Nanobody design against a glycosyltransferase subfamily 4-like domain

The starting design is a 125-residue nanobody (VHH) modelled against the glycosyltransferase subfamily 4-like N-terminal domain-containing protein of Alkalilimnicola ehrlichii. All structures and effects on binding here are computed predictions, not measurements.

Target sequence: MSKRVLHLRGSSAFLGAEHVVLELARQSHRYGFEAVIGIPLESDQPEPELVRFAEQEDIRVQRLPCKGRFDAGLARRLQRCVRQNAIDLIHSHGYKEDFYALLARSGVPLVATNHLWKRSTWALRSYAKIDGYVLRHFDHTVAVSQPIYQEMLAAGIAPEKLSKIPNGIDPNRFEPARGNQTR

Starting nanobody: QVQLVESGGGSVQAGGSLRLSCAASGSTFRIRIVGWFRQAPGKEREGVAALLVLIRSTYYADSVKGRFTVSLDNAKNTVYLQMNSLKPEDTALYYCAANQNFFAPPLDQGQYDYWGQGTQVTVSA

Computed backbone of the complex, before any changes:
């Protein structure tokens, strides 16, 4: 029986991180997973493009209502989602997703991929620092590049819980699974 | 650095069982996938079974599915391959391998960074 992974990503854009999430979900059976994509949504906003692309490929999507900048209820809804969908692993893809995954106390392992810590504003620098602390509590973390790997080490994330997986996903060159998953 | 040592190989008649062990030492907390591979005389090395450590997800080649079981003993840092209903075709040098890459095809030997020396399994008719 395949294990189920919840890929947690809330974004209205379809950029590098969303491409990674979709590709991980596409290829999940090769890694022994069944993928579910979890999307935090504010009630009056349009659905992200990630939802459309995932559903076109029959990948299951779980919409998670989120009210405002901080919603403690989202953590409870995430915990319920994990239980109801028999999720075996949460894989978060963003600092808000990391925070809610930890807050949910779902009882499953937590893995995070850090696609980029933005530092262009005071707020973004603060979020990056908080995320560095949050990620220390994760079971595993992934950096998508050498610079990000070094930032995560500097933030105090233990090397034994940190992998570098360079972005080997070429959006222009998806091949059968044997050829391009490991970079 | 991770070091891997296989044990448990030997000779057995067809229909018998053997249990291989892969003891890991060194920086074992970096291991995310442990795989078992085998190489029969005159053939290329092939993936047999693998274990994704964090969630204990297991993978098997079609040729061994239902007969072989991989498991983990965290306290001993040891991964086991229980081989039941052995056939002469299972005769091979069996290798334990490991890597840190959480999202790699588990039976693809090119994805593995650390390798043991191998243990011989011989199944007589």
């Amino acid at each position: 029986m395949s294990k189920r992974v919840l890929h947690l990503r809330g974004s209205s854009a379809f950029l590098g991180a969303e491409h990674v999430v979709l590709e991980l979900a596409r290829q999940s059976h090769r890694y022994g997973f069944e993928a579910v994509i979890g999307i935090p949504l504010e009630s009056d906003q349009p659905e992200p493009e990630l939802v459309r692309f995932a559903e076109q490929e029959d990948i299951r999507v779980q919409r998670l209502p989120c009210k405002g900048r901080f919603d403690a209820g989202l953590a409870r809804r995430l915990q319920r989602c994990v239980r109801q969908n028999a999720i075996d692993l949460i894989h978060s893809h963003g600092y808000k997703e990391d925070f809610y995954a930890l807050l949910a106390r779902s009882g499953v392992p937590l893995v995070a991929t850090n696609h980029l810590w933005k530092r262009s504003t005071w707020a973004l620098r603060s979020y990056a620092k908080i995320d560095g602390y949050v990620l220390r509590h994760f079971d595993h973390t992934v950096a998508v590049s050498q610079p990000i790997y070094q930032e995560m080490l500097a933030a105090g994330i233990a090397p034994e819980k940190l992998s570098k997986i360079p972005n080997g996903i070429d959006p222009n060159r998806f091949e059968p699974a044997r050829g391009n998953q490991t970079r | 650095q991770v070091q891997l040592v296989e044990s448990g190989g030997g000779s057995v008649q067809a229909g018998g069982s053997l249990r291989l062990s892969c003891a890991a030492s060194g920086s074992t907390f970096r291991i995310r996938i442990v795989g078992w591979f085998r190489q029969a005389p005159g053939k290329e090395r092939e993936g047999v079974a693998a274990l994704l450590v964090l969630i204990r997800s297991t993978y098997y080649a079609d040729s061994v599915k239902g007969r072989f079981t991989v498991s983990l003993d965290n306290a001993k840092n040891t991964v086991y391959l229980q081989m039941n209903s052995l056939k002469p075709e299972d005769t091979a040098l069996y290798y334990c391998a490991a890597n840190q890459n959480f999202f790699a095809p588990p039976l693809d030997q090119g994805q593995y960074d650390y390798w043991g020396q191998g243990t011989q399994v011989t199944v007589s008719a």

Numbering runs sequentially along each chain, without an antibody numbering scheme. In CDR1, binder F29 and R30 lie against target E160, while R32 hydrogen-bonds to target H140 and the E160 backbone. In CDR2, binder L52, L54, I55 and S57 cover a patch formed by target K3, F33, L89, P109 and D139. In CDR3, binder Q100 makes a backbone hydrogen bond to target S163, F103 meets target L24 and H91, and P105 and P106 rest on the target helix carrying R30 and Y31.

Each step makes one replacement in the parent, meaning the best design so far, and is compared with it.

Step 1. What does replacing F with Y at position 103, in CDR3, do? Result: Predicted binding is about the same, and the parent stays. Binder Y103 keeps the phenylalanine's contacts with target L24 and H91, adds Y31, F33 and I169, and hydrogen-bonds to H91. The site appears to accept either ring, with no net benefit from the extra contacts.

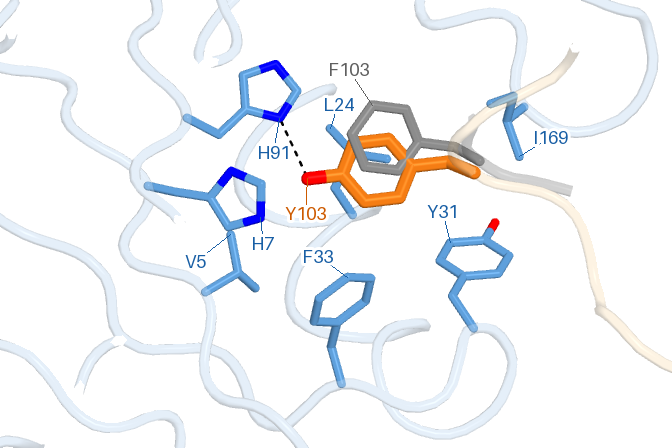
F to Y at position 103 near target L24, Y31, F33 and H91, with the old side chain gray, the new one orange and target residues blue. Only one of the repeated predictions is pictured each time, with dashes for its possible hydrogen bonds; a bond that most other predictions lack is treated as absent in the text.

Step 2. How does L to R at position 54, in CDR2, fare? Result: The variant is a poorer predicted binder and is dropped. Binder L54 lies against target P109 and D139, whereas the arginine variant has no reliable modelled placement. Despite the nearby aspartate, a long, charged side chain may suit this spot less than a compact, nonpolar one.

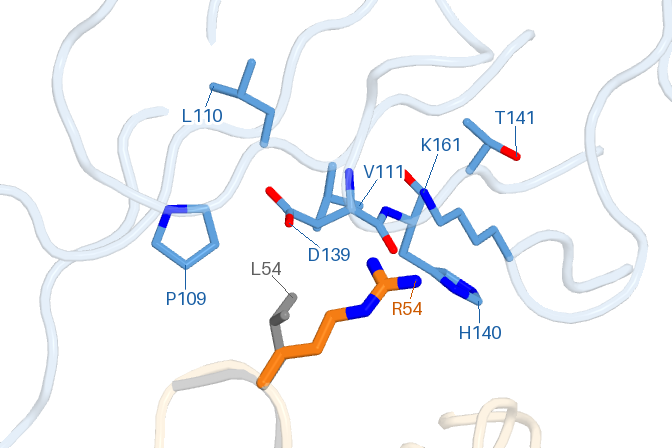
L to R at position 54, overlaid on the parent's pose, near target P109, V111 and D139.

Step 3. What follows from I to W at position 55, in CDR2? Result: Predicted binding is weaker, so isoleucine stays. Binder I55 nestles against target K3, F33 and L89. With tryptophan, the position of the nanobody becomes uncertain. Both residues are hydrophobic, so the likely problem is fitting a broad, rigid ring into that space.

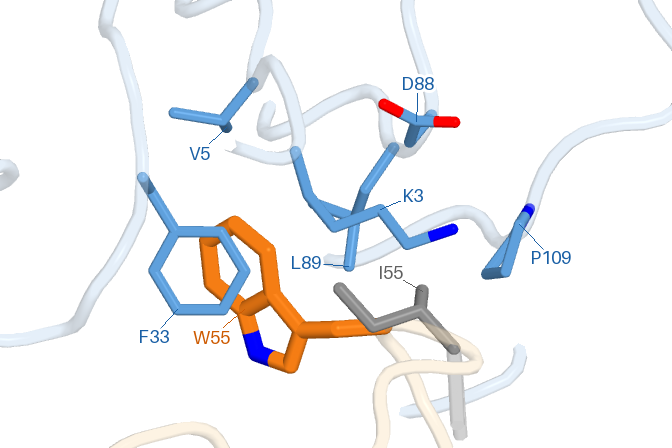
I to W at position 55, with target K3, F33, D88 and L89.

Step 4. How does A to V at position 104, in CDR3, affect the design? Result: It is a much better predicted binder and becomes the parent. Alanine and valine both only graze target Y31, so direct contact does not explain the gain. Hydrogen bonds appear elsewhere, from binder R30, R32 and Y59 to the backbones of target E160, D139 and G32, respectively. The branched valine may favor a loop shape that seats the whole nanobody better.

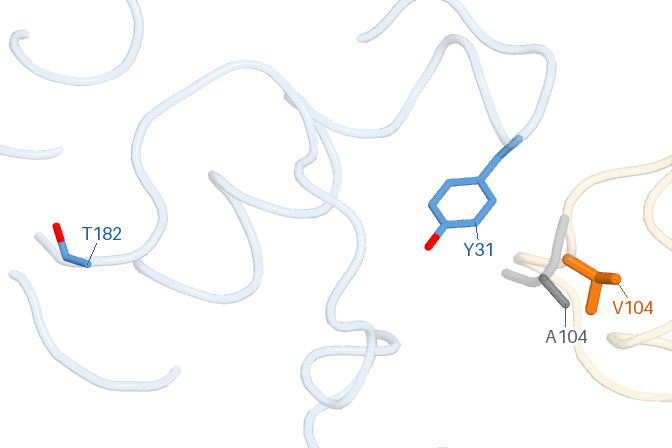
A to V at position 104, with target Y31 and T182.

Step 5. What happens with F to Y at position 102, in CDR3? Result: Predicted binding is much weaker, and the replacement is discarded. Binder F102 sits against the nonpolar target residues F33 and L89, but the tyrosine variant cannot be placed with confidence. Its added hydroxyl plausibly lacks room or a hydrogen-bonding partner here.

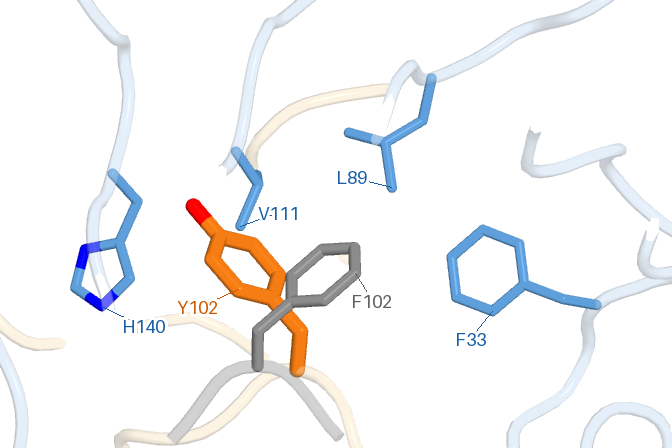
F to Y at position 102, among target F33, L89, V111 and H140.

Step 6. What is the effect of S to K at position 57, in CDR2? Result: This makes a much poorer predicted binder, and serine stays. Binder S57 touches target K3, while the lysine variant yields no dependable arrangement of the complex. Lysine's length may crowd a close approach, and its charge could also repel K3.

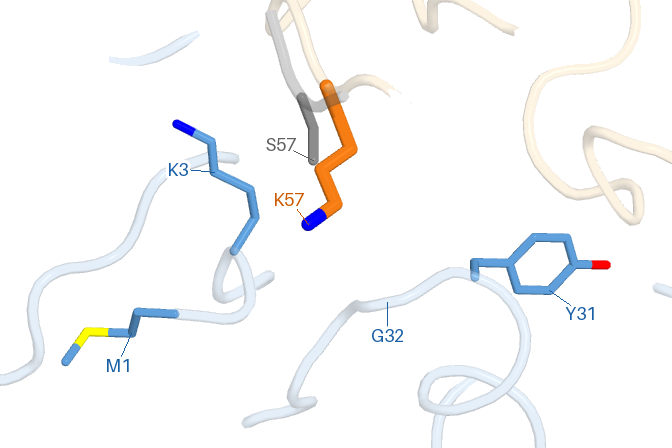
S to K at position 57, near target K3, Y31 and G32.

Step 7. How does F to L at position 102 compare with the parent? Result: Predicted binding is weaker, so phenylalanine remains. Binder L102 contacts target V111 and H140 instead of F33 and L89. Binder R32 gains a hydrogen bond to the target E160 backbone, but the bonds from binder R30 to E160 and Y59 to G32 disappear. Leucine preserves nonpolar character yet probably fills the site less well than a flat ring.

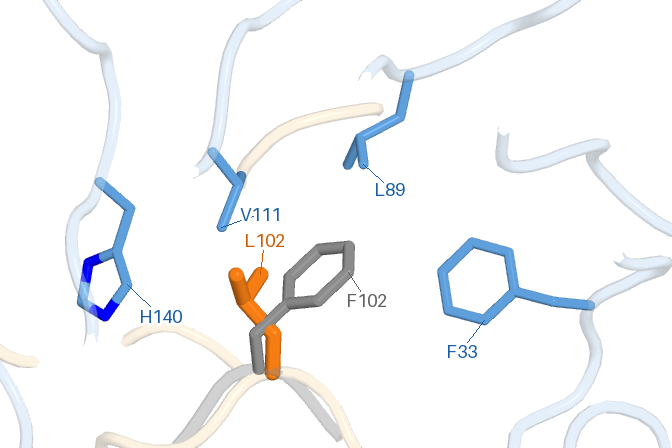
F to L at position 102, with target F33, L89, V111 and H140.

Step 8. What does F to D at position 102 do? Result: The variant is a much poorer predicted binder and is set aside. The ring that meets target F33 and L89 is gone, and no trustworthy pose emerges. A short, charged aspartate is costly to bury against such residues. Together, the replacements here suggest a need for both phenylalanine's shape and its lack of polarity.

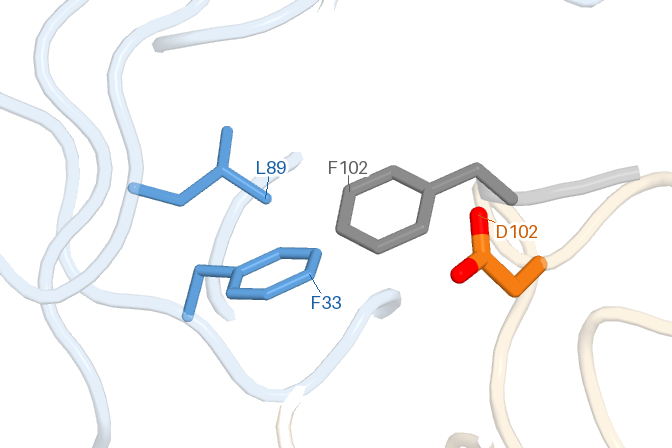
F to D at position 102, overlaid on the parent's pose, beside target F33 and L89.

Step 9. How does L to D at position 54 turn out? Result: Predicted binding is much weaker, and leucine stays. In place of binder L54's packing against target P109 and D139, there is no reliably modelled interface. Aspartate offers little nonpolar surface and may repel D139. Since arginine also loses, charge of either sign seems unwelcome.

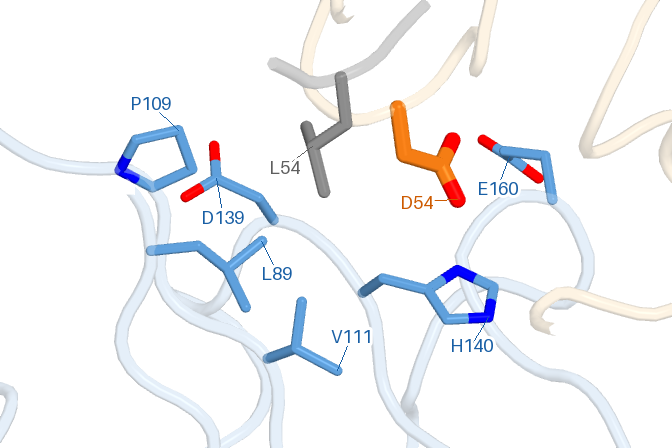
L to D at position 54, near target P109, V111 and D139.

Step 10. What comes of P to L at position 106, in CDR3? Result: The variant is a better predicted binder and is carried forward. Binder L106 keeps proline's contact with target Y31 and adds a backbone-to-backbone hydrogen bond with target R30, plausibly using the amide hydrogen that proline lacks. Binder S57 now bonds to the target G32 backbone in place of Y59, and F102 gains contact with target V111 and H140. The backbone bond between binder R30 and target E160 is lost.

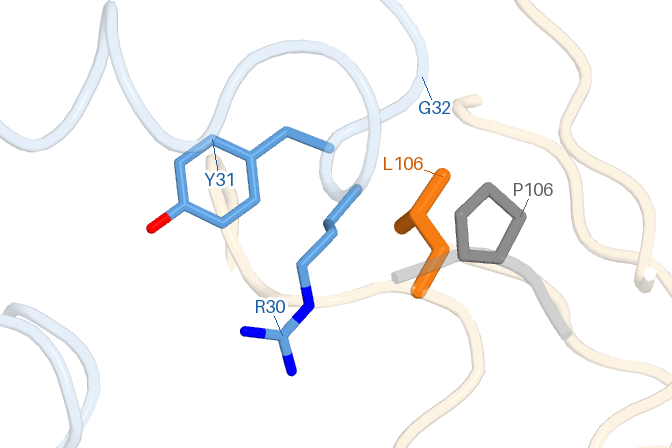
P to L at position 106, beside target R30, Y31 and G32.

Step 11. What does Y to L at position 59, in CDR2, change? Result: Predicted binding is stronger, making this the new parent. Binder Y59 lies against target H29 and R30, while L59 touches only R30. The shorter reach does not itself explain the gain, though a compact hydrophobic side chain may fit better along the arginine's aliphatic stem.

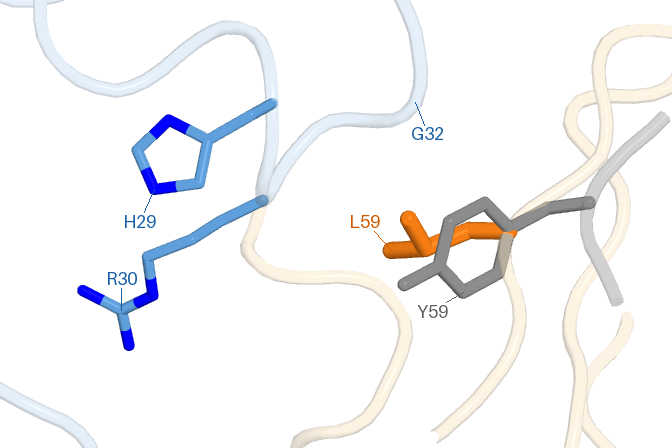
Y to L at position 59, with target H29, R30 and G32.

Step 12. How does the design respond to L to K at position 54? Result: It is a much poorer predicted binder, and leucine is retained. Binder K54 still contacts target P109 and D139 and even forms a salt bridge with D139. However, binder R32 shifts its backbone partner from target D139 to E160, and Q100 loses hydrogen bonds to the target P159 and E160 backbones. The salt bridge apparently cannot offset the cost of a charge here.

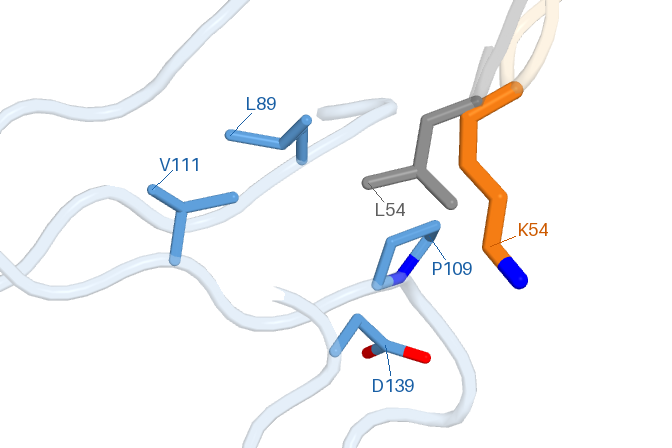
L to K at position 54, with target L89, P109, V111 and D139.

Step 13. What happens with R to H at position 30, in CDR1? Result: Predicted binding is essentially unchanged, and the parent is kept. Binder H30 rests against target E160 as the arginine does, although binder Q100 loses its hydrogen bond to that residue's backbone. Arginine's positive charge therefore seems dispensable, even beside a glutamate.

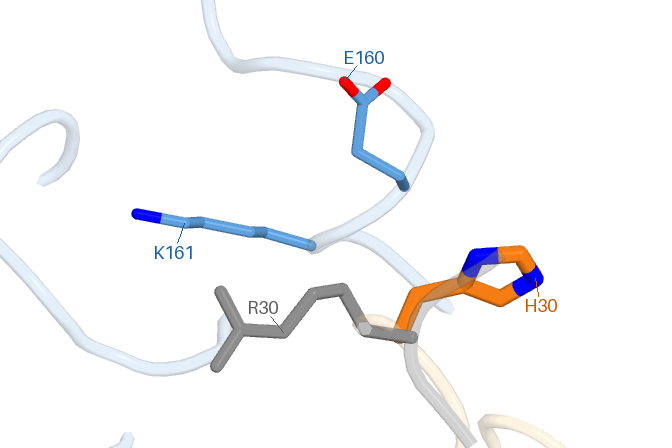
R to H at position 30, next to target E160 and K161.

Step 14. How does L to W at position 106 fare? Result: Predicted binding is weaker, so leucine stays. Binder W106 keeps the backbone bond with target R30 but gives up packing against Y31. Binder S57 loses its bond to target G32, L59 moves from target R30 to G32, and I55 leaves target D88. The bulky ring probably shifts the nanobody, and new contacts such as binder N101 with target P166 do not compensate.

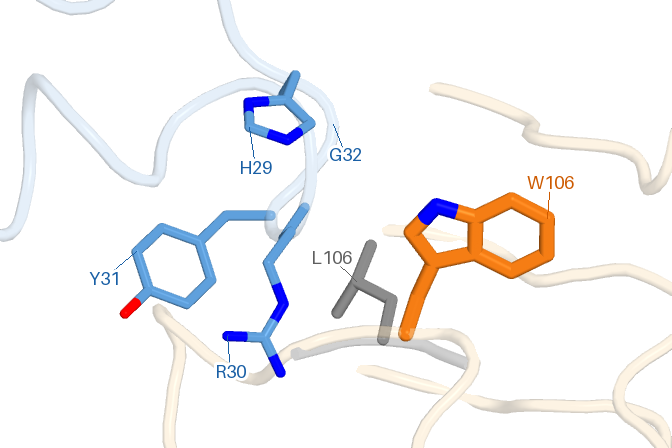
L to W at position 106, with target H29, R30, Y31 and G32.

Step 15. What is the effect of L to E at position 59? Result: The variant is a much poorer predicted binder and is not kept. Binder L59 lies along target R30, whereas E59 merely brushes H29 and forms no salt bridge with the arginine. This position seems to benefit from nonpolar packing more than from an opposite charge.

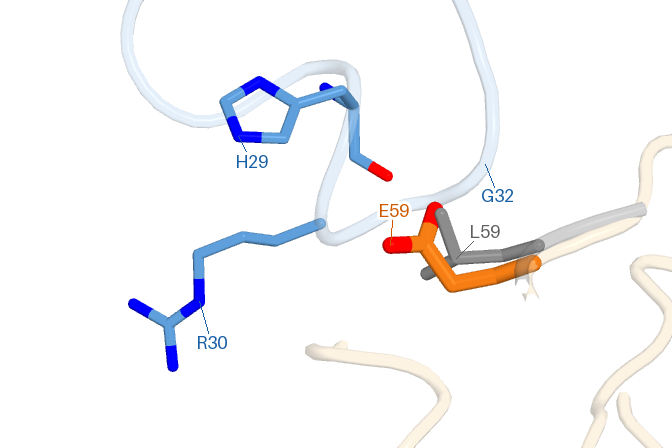
L to E at position 59, near target H29, R30 and G32.

Step 16. What follows from R to E at position 32, in CDR1? Result: Predicted binding stays about level, and arginine remains. Binder E32 still hydrogen-bonds to target H140 but loses the packing against it and the bond to the D139 backbone. Binder R30 takes over that bond and gains another with target E160, while Q100 loses its bonds to target P159 and E160. This exchange may explain why charge reversal is tolerated.

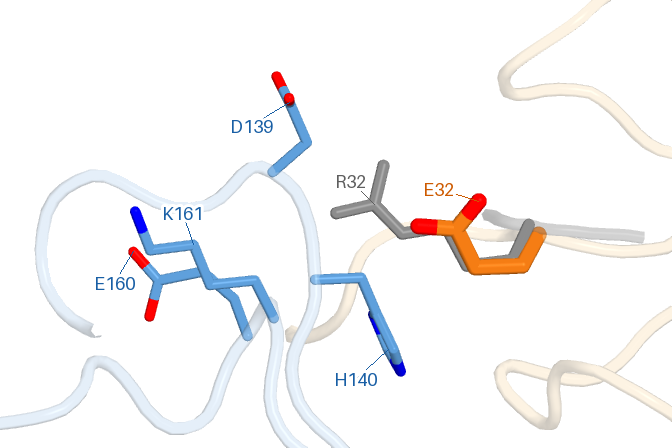
R to E at position 32, with target D139, H140, E160 and K161.

Step 17. What does S to L at position 57 do? Result: Predicted binding is much weaker, and the parent stands. Binder L57 touches target K3, G32 and F33 but cannot make serine's side-chain hydrogen bond, and the link to the G32 backbone is lost. Binder I55 and L59 also lose contact with target D88 and R30, respectively. With lysine losing too, this position appears to need a small side chain.

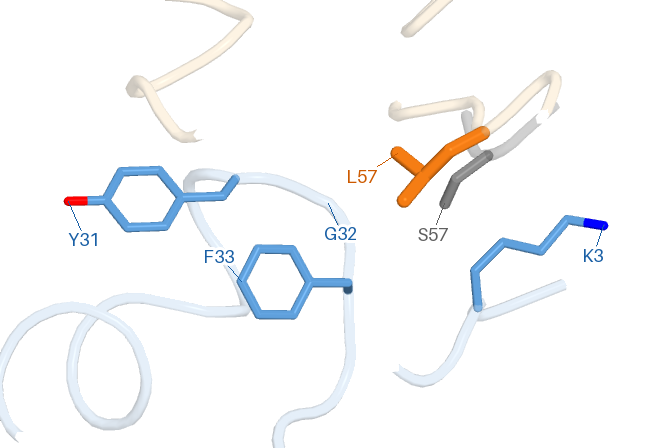
S to L at position 57, with target K3, Y31, G32 and F33.

The best design combines A to V at position 104, P to L at position 106 and Y to L at position 59. It is a much better predicted binder than the starting nanobody, with a confidently modelled interface.

Final nanobody: QVQLVESGGGSVQAGGSLRLSCAASGSTFRIRIVGWFRQAPGKEREGVAALLVLIRSTLYADSVKGRFTVSLDNAKNTVYLQMNSLKPEDTALYYCAANQNFFVPLLDQGQYDYWGQGTQVTVSA

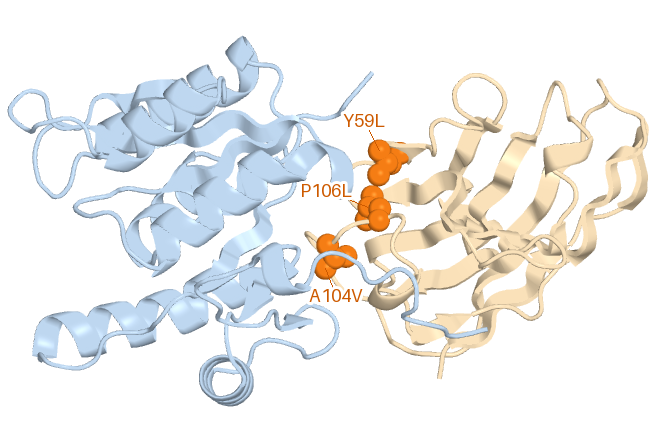
The whole final complex, with the target pale blue, the binder pale orange and side chains that differ from the start as orange spheres.

For this target, the predictions favor a closely fitted, largely hydrophobic interface. Binder position 102 prefers phenylalanine against target L89, V111 and H140, while position 103 accepts phenylalanine or tyrosine beside target L24 and H91. Aliphatic side chains suit the surrounding binder positions: L54 on target P109 and D139, I55 on K3, D88 and L89, L59 on R30, and L106 on Y31. Valine is favored at 104, probably for an indirect effect.

Hydrogen bonds to the target backbone frame this packing: a small serine at binder position 57 reaches G32, the main chain of binder L106 reaches R30, and binder Q100, untested here, reaches P159, E160 and L162. CDR1 is more forgiving, tolerating histidine at 30 and glutamate at 32.

The predictions argue against charge at binder positions 54, 59 and 102, a hydroxyl on the ring at 102, tryptophan at 55 or 106, and large side chains at 57. Extra contacts, even a salt bridge, do not ensure stronger predicted binding when the rest of the interface shifts.